User: The target is the transmembrane regulatory protein ToxS, or possibly one domain of it, and the binder is a 66-residue minibinder.

Target sequence: MQNRHIAMGILLLSLLLSSWLYWGSDFKLEQVLTSREWQSKMVSLIKTNSNRPAMGPLSRVDVTSNVKYLPNGTYLRVSIVKLFSDDNSAESVINISEFGEWDISDNYLLVTPVEFKDISSNQSKDFTDEQLQLITQLFKMDAQQSRRVDIVNERTILFTSLSHGSTVLFSNS

Starting binder: NEEEEIKIIMKIITYLNKIIAYNFKELKRLSLQGPSEETEKKKKYLRKIIEESAEIKEELFEILFN

Structure prediction before any mutation:
């Protein structure tokens, strides 16, 4: 009777499968993240009755980002931050290049920025230089993020925040 | 005043970023050890700290902009 050999074989296969499921999901996420460049777009509306003089007449923020996650655990992100005043007739633009480190554990992605380079254009003159510097600093402070990562398909990733909702990253490549 | 309020909130966000990064590194370390009942309990606690710290951080950003 060879039931003991068959039971040992099934136990070994179950152990191998469990190990793959436990560690393999993070490995798959790493492979997908590093496989292509990702894009995101976000629009944030600021309550018009907000009374924050230090930030100026900010009513709307549009952020377009491209990010490349490299296999060595670093990333490069380029963001275009468009700031709109109450009348929405003119915009100020902040271009931010970001370099940092990423890591995945337990389906969470941690992004830790290391270096920023930023250039701003204030064509509308709705914002003072001090206001633009503060807004830029807040964007830099928000750049460190920990988000749950879900692969939707080959070209779409979902980053989920508990309180802010989900950000969709997509690729055309 | 508003400038002092903003500076205090920015300091708190900085501390929350440090808390998140520290606990994420511990979560990573435990994940490399493999599954056990004790390890999974500890990882669940660490995920909760990370998630709650991130929630507070996002609320603080809402206060700054609203």
């Amino acid at each position: 009777m060879q039931n003991r050999h068959i039971a040992m074989g099934i136990l070994l296969l179950s152990l191998l499968l469990s190990s793959w499921l436990y560690w393999g999901s993070d490995f798959k996420l790493e492979q997908v993240l590093t496989s292509r460049e990702w894009q995101s777009k976000m629009v944030s509306l600021i309550k018009t009755n907000s009374n924050r003089p230090a930030m100026g007449p900010l009513s709307r923020v549009d952020v377009t980002s491209n990010v490349k996650y490299l296999p060595n655990g670093t990333y490069l992100r380029v963001s275009i931050v468009k700031l709109f005043s109450d009348d929405n007739s003119a915009e100020s633009v902040i271009n931010i290049s970001e370099f940092g480190e990423w890591d995945i554990s337990d389906n969470y992605l941690l992004v830790t920025p290391v270096e920023f380079k930023d250039i701003s254009s204030n064509q509308s003159k709705d914002f003072t230089d001090e206001q633009l510097q503060l807004i830029t600093q807040l964007f830099k402070m928000d750049a460190q993020q920990s988000r749950r990562v879900d692969i939707v398909n080959e070209r779409t990733i979902l980053f989920t925040s508990l309180s802010h909702g989900s950000t969709v990253l997509f690729s055309n490549s | 005043n508003e400038e002092e309020e903003i500076k205090i909130i920015m300091k708190i966000i900085t501390y929350l970023n440090k808390i998140i990064a520290y606990n994420f590194k511990e979560l990573k370390r435990l994940s490399l050890q493999g599954p056990s009942e004790e390890t999974e309990k500890k990882k669940k606690y660490l995920r909760k700290i990370i998630e709650e710290s991130a929630e507070i951080k996002e609320e603080l950003f809402e206060i700054l902009f609203n």

What site does the binder cover?

Model: Its two helices lie across a mixed surface of ToxS. There is a hydrophobic patch around Leu134, Leu138 and Met141, a stretch from Asp103 to Leu110 that combines acidic and nonpolar side chains, and a largely polar region around Arg147 and Ser163. All structures and outcomes here are computed predictions, not laboratory measurements. Each round mutates the parent, meaning the best design so far.

User: What happens with Ile13 to Val and Ala54 to Gly?

Model: The pair is predicted to bind about as well as the parent, which stays. Valine, though smaller, keeps isoleucine's contact from helix 1 to the target's Met141. Position 54, in helix 2, has no lasting contact with either residue.

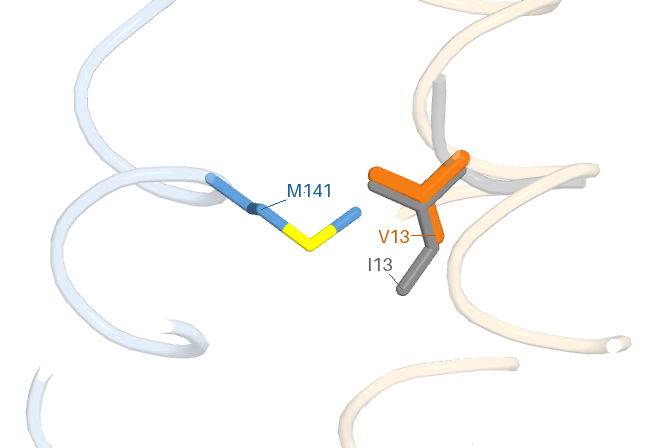
Ile13 to Val beside the target's Met141, with the old side chain in gray, the new one in orange and the target in blue. In every panel, a dashed line is a polar contact in that particular model; some don't hold up in repeat predictions, and the text doesn't count them.

User: And Phe24 to Asn with Asn66 to Tyr?

Model: This round comes out behind in the prediction and is dropped. In helix 1, Phe24 lies against the target's Asp103 to Ser105 and Tyr108 to Leu110, whereas the small, polar asparagine reaches only Leu110. The binder's nearby Leu27 and Lys28 lose contacts too. At the tail, Tyr66 trades hydrogen bonds with the target's Lys47 and Ser50 for one to its Leu45 backbone. Losing the ring at 24 is a plausible cause, but the mutations are not separated.

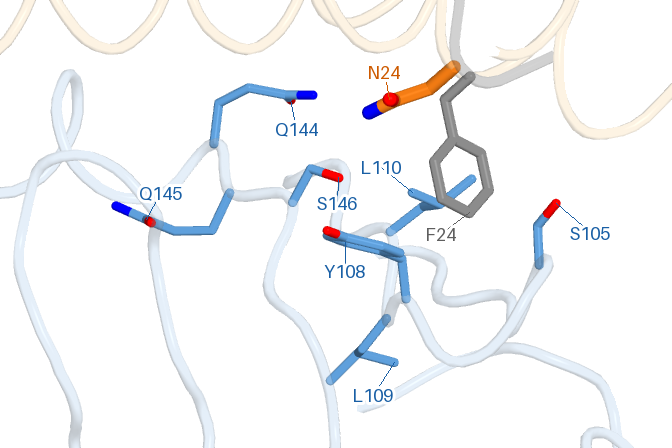
Phe24 to Asn, with target residues including Ser105, Tyr108 and Leu110.

User: What about Phe24 to Met with Glu40 to Tyr?

Model: Predicted binding is about the same, so neither is kept. Methionine holds on to the target's Leu110 and shifts toward Gln145 and Ser146, suggesting that a flexible nonpolar chain can find another fit. In helix 2, Tyr40 gives up glutamate's hydrogen bond to the target's Tyr22. The binder's Lys28 also loses its salt bridge to the target's Asp103.

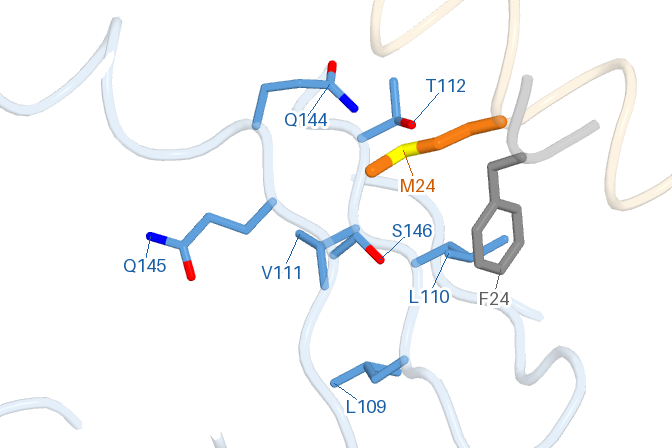
Phe24 to Met, with target residues including Leu110, Gln145 and Ser146.

User: How does Ile63 to Glu fare?

Model: It is computed to be neutral, and the parent stands. This position near the end of helix 2 hydrogen bonds to the target's Arg52 through its backbone, which either residue can do.

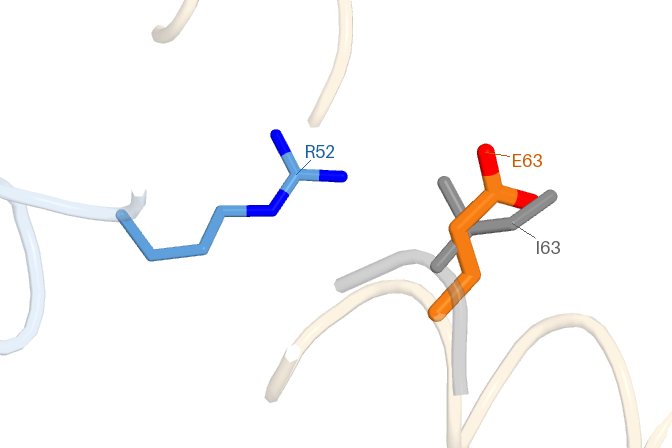
Ile63 to Glu beside the target's Arg52.

User: And Arg47 to Lys in the binder?

Model: This mutation comes out ahead in the prediction and enters the parent. From helix 2, both side chains rest against the target's Asp106 and Tyr108 and form a salt bridge with Asp106. A positive charge suits that acidic spot, but the contacts do not explain a preference for lysine.

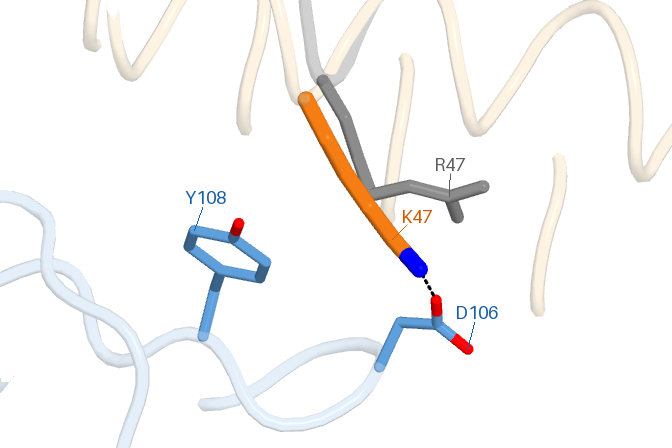
Arg47 to Lys beside the target's Asp106 and Tyr108.

User: What does Leu27 to Gly do?

Model: It makes little predicted difference and is not carried forward. Leucine in helix 1 leans on the target's Ser105 and Asp106, while glycine only grazes Ser105. The binder's Ser31 also loses its hydrogen bond to that serine, so these contacts appear dispensable here.

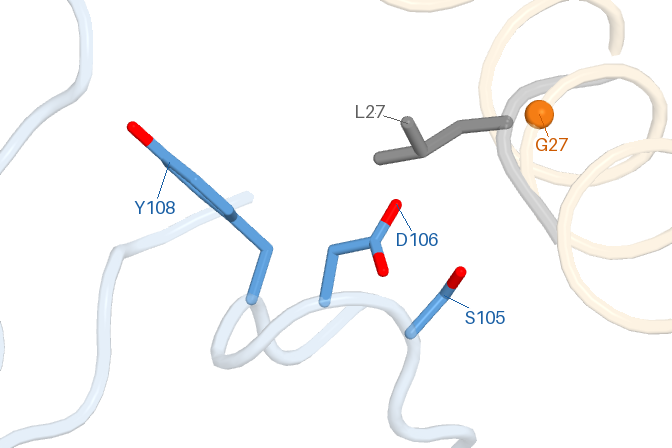
Leu27 to Gly near the target's Ser105, Asp106 and Tyr108.

User: What about Glu51 to Asp with Glu55 to Asp?

Model: The pair is computed to be favorable, and both join the parent. Each shortens an acidic side chain in helix 2. Asp51 keeps the hydrogen bond to the target's Tyr108 and the contact with Leu162. Where Glu55 simply rests against the target's Ser163, Asp55 hydrogen bonds to its side chain and backbone and meets Leu162. The binder's Ile20 and Ile50 also gain contact with the target's Ser146. Shorter chains may let the helices settle closer, though neither mutation can be credited alone.

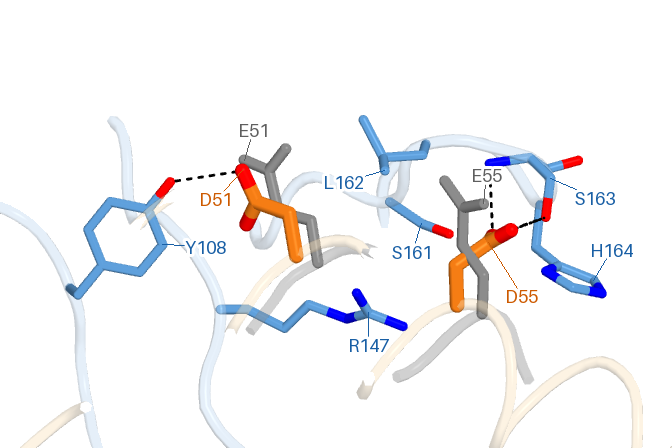
Glu51 to Asp and Glu55 to Asp, with target residues including Tyr108, Leu162 and Ser163.

User: And Met10 to Phe with Thr14 to Trp?

Model: The prediction is level with the parent, so both helix 1 mutations are set aside. Phenylalanine covers the same target residues as methionine: Leu134, Gln137, Leu138 and Met141. Tryptophan, like threonine, only brushes the target's Met141, so the added bulk finds no new partner.

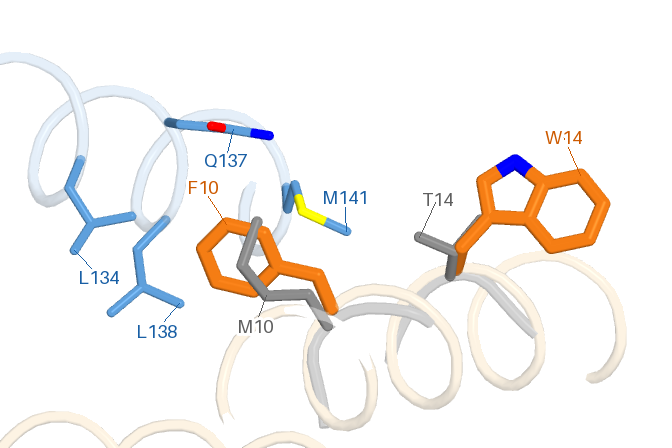
Met10 to Phe and Thr14 to Trp by the target's Leu134, Gln137, Leu138 and Met141.

User: How about Leu32 to Lys?

Model: Modelled binding hardly moves, and the parent stays. Leucine, toward the end of helix 1, makes only glancing contact with the target's Trp23, and lysine has no consistent partner.

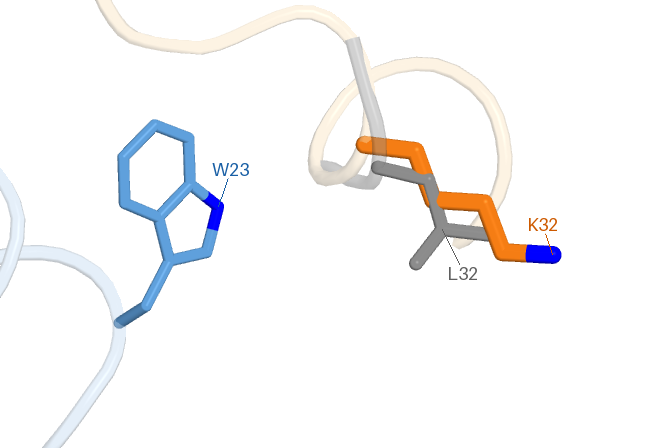
Leu32 to Lys near the target's Trp23.

User: What comes of Ala21 to Val with Phe65 to Leu?

Model: This design is predicted to bind more tightly and becomes the parent. The contacts offer no clear reason. Val21 in helix 1, like alanine, only skims the target's Leu110 and Gln144. At the end of helix 2, Phe65 sits against the target's Ile46, Met55, Leu58 and Leu138, while leucine makes only faint contact there. Elsewhere, the binder's Asp55 exchanges a hydrogen bond to the target's Ser163 for one to the Leu162 backbone. A small repositioning, due to either mutation or both, is possible.

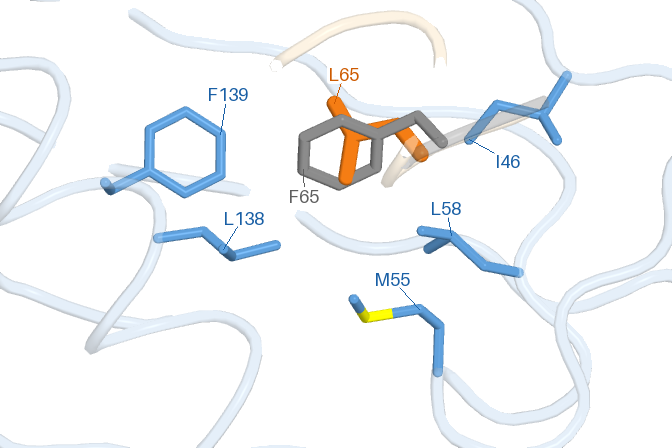
Phe65 to Leu among the target's Ile46, Met55, Leu58, Leu138 and Phe139.

User: And Leu32 to Lys together with Ala54 to Thr?

Model: The round comes out even in the prediction and is not kept. Lys32 again loses the faint contact with the target's Trp23. The binder's Ala54 now lies against the target's Arg147, and threonine replaces that with a hydrogen bond to the Ser146 backbone. Polar contacts around the binder's Asp55 and Glu58 reshuffle, so gains and losses may cancel.

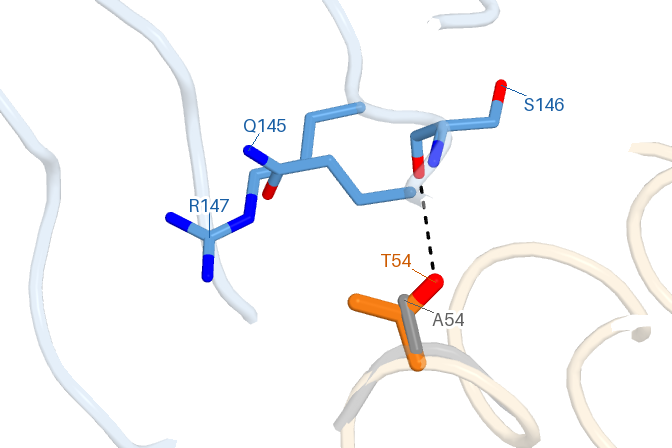
Ala54 to Thr beside the target's Gln145, Ser146 and Arg147.

User: What about Thr14 to Asn with Ile63 to Glu?

Model: No real change is predicted, and the parent remains. Position 14 stays at the fringe of the target's Met141. Glu63 keeps the backbone hydrogen bond to the target's Arg52 and this time adds a salt bridge, which may be worth little because water competes for both charges.

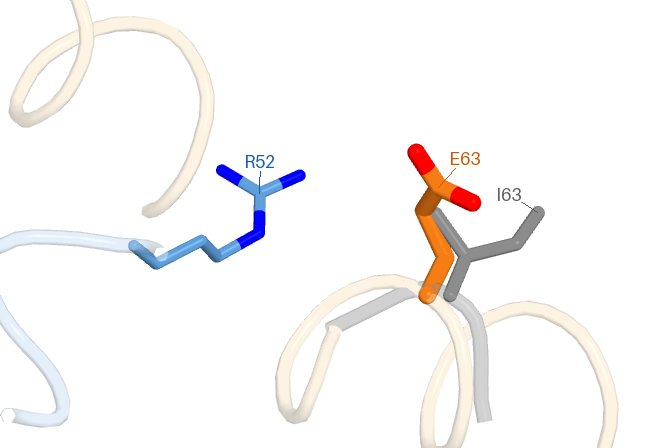
Ile63 to Glu with the target's Arg52.

User: How do Leu32 to Ala and Lys47 to Arg fare?

Model: Together they are computed to be neutral, so the binder keeps Leu32 and Lys47. Alanine, like leucine, just brushes the target's Trp23, and arginine retains the salt bridge to Asp106 and the contact with Tyr108. Since restoring arginine has no evident cost here, lysine's earlier advantage may depend on the surrounding sequence.

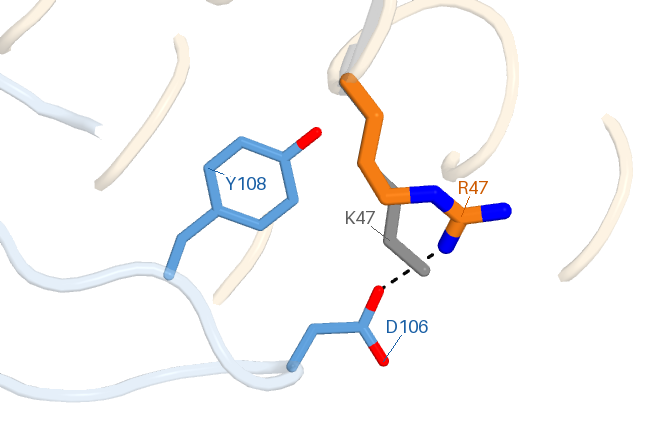
Lys47 to Arg beside the target's Asp106 and Tyr108.

User: And Leu64 to Met?

Model: It ties with the parent in the prediction and is left out. Both side chains, near the end of helix 2, meet the target's Leu138. The longer methionine also reaches the target's Met55, without apparent benefit.

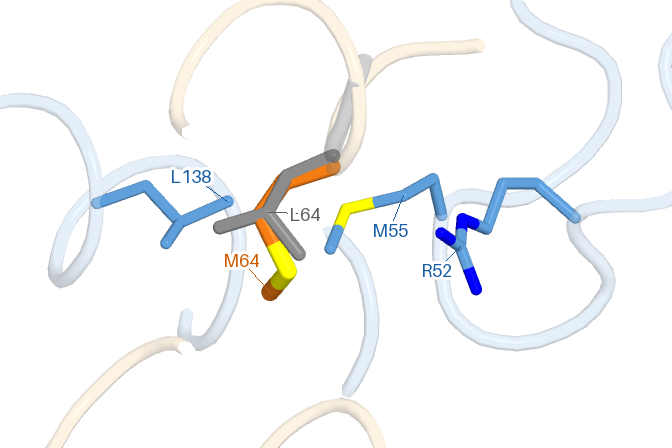
Leu64 to Met near the target's Arg52, Met55 and Leu138.

User: What happens with Phe61 to Ile and Asn66 to Tyr?

Model: Expected binding is much the same, and neither is adopted. Phe61 in helix 2 touches the target's Leu138, Phe139 and Asp142, while isoleucine keeps only Asp142. Tyr66 stays against the target's Ile46 and adds a hydrogen bond from its own backbone to Ser50. Its tolerance here points toward Phe24 to Asn as the liability in the earlier pairing.

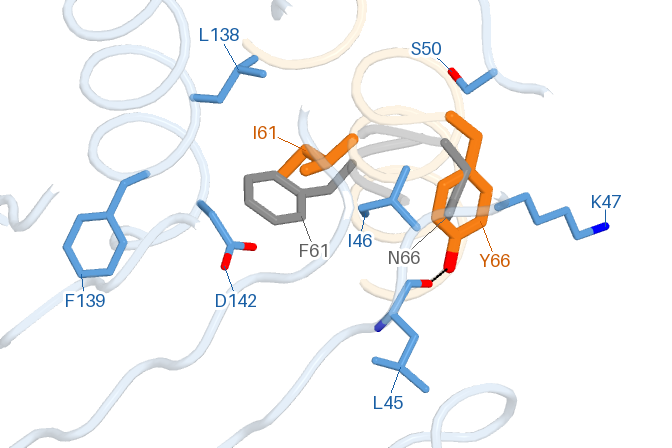
Phe61 to Ile and Asn66 to Tyr, with target residues including Ile46, Ser50, Leu138 and Asp142.

User: How about Lys28 to Met?

Model: The mutant is predicted to bind more weakly, so lysine stays. Methionine in helix 1 still lies along the target's Asp103 and Ser105 but has no charge for the salt bridge to Asp103. That is the likely cost, although the bridge also disappears without a net penalty in the round with Phe24 to Met, so its value may depend on context.

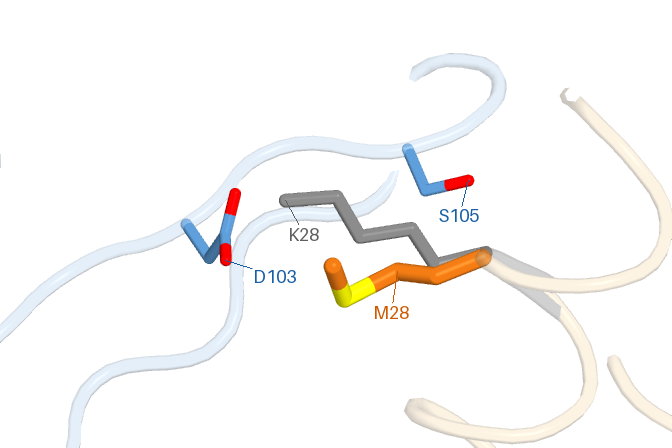
Lys28 to Met beside the target's Asp103 and Ser105.

User: And Lys47 to Tyr with Leu64 to Ile?

Model: This round comes out far behind in the prediction and is discarded. Tyrosine hydrogen bonds to the target's Asp106 and still meets Tyr108, but the salt bridge is gone, and the binder's Leu27 loses contact with both. Ile64 keeps leucine's contact with the target's Leu138 and adds a backbone hydrogen bond to Arg52. An uncharged ring at 47 seems the likelier cause, though it is not tested alone.

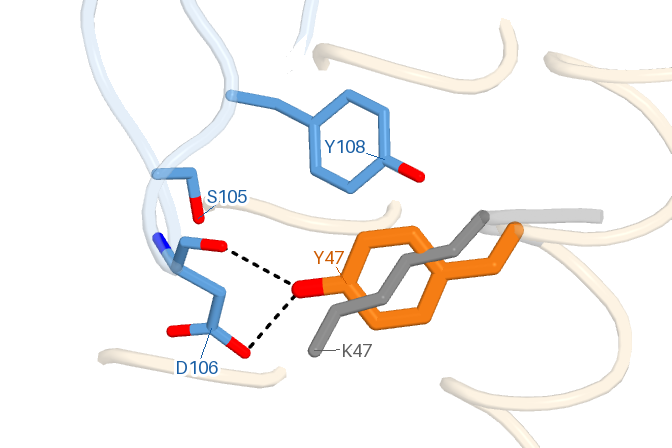
Lys47 to Tyr beside the target's Ser105, Asp106 and Tyr108.

User: What about Ile6 to Thr with Glu58 to Asp?

Model: The computed result is about equal, and the parent is retained. In helix 1, threonine loosens isoleucine's contact with the target's Leu134. In helix 2, Asp58 preserves the salt bridge to the target's Arg147 and touches His164, but sits near the like charge of Asp142.

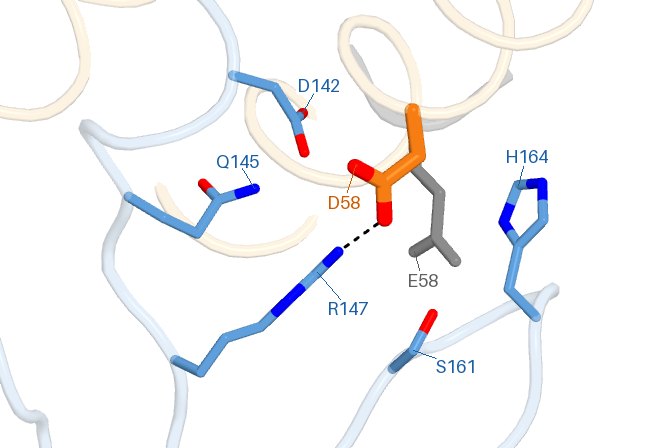
Glu58 to Asp, with target residues including Asp142, Arg147 and His164.

User: Which design is best overall?

Model: It is the parent carrying Ala21 to Val, Arg47 to Lys, Glu51 to Asp, Glu55 to Asp and Phe65 to Leu. It comes out far ahead of the start in the prediction, and its interface is modelled with confidence.

Final binder: NEEEEIKIIMKIITYLNKIIVYNFKELKRLSLQGPSEETEKKKKYLKKIIDESADIKEELFEILLN

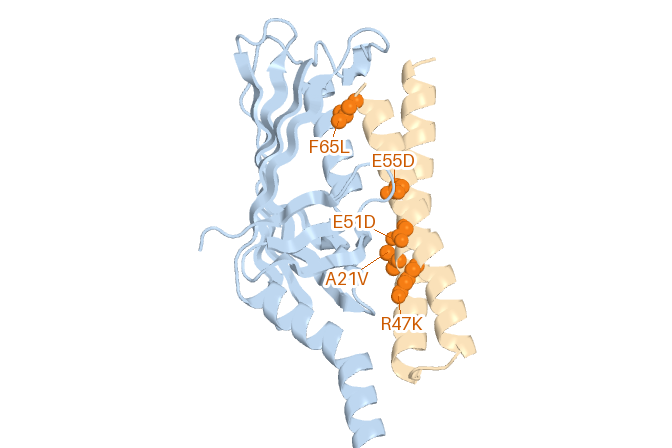
The final complex, with the target in pale blue, the binder in pale orange and side chains that differ from the start as orange spheres.

User: So what does this target want from a binder?

Model: The predictions favor positive charges at binder positions 28 and 47, facing the target's Asp103 and Asp106, and a large nonpolar residue such as Phe or Met at 24, against the target's Leu110. Along helix 2, they favor aspartates at 51 and 55, taken as a pair, for the target's Tyr108, Arg147 and Ser161 to Ser163. Either acid at 58 pairs with the target's Arg147.

Nonpolar binder residues at 6, 10, 13, 61 and 64 cover the hydrophobic patch, but the changes tried there suggest latitude and no reward for extra bulk. The smaller leucine at 65 is favored in combination with valine at 21, while positions 14 and 32 seem to offer little. The predictions argue against removing the charge at 28 and, on the less direct evidence of paired mutations, against a small polar residue at 24 or an uncharged aromatic at 47.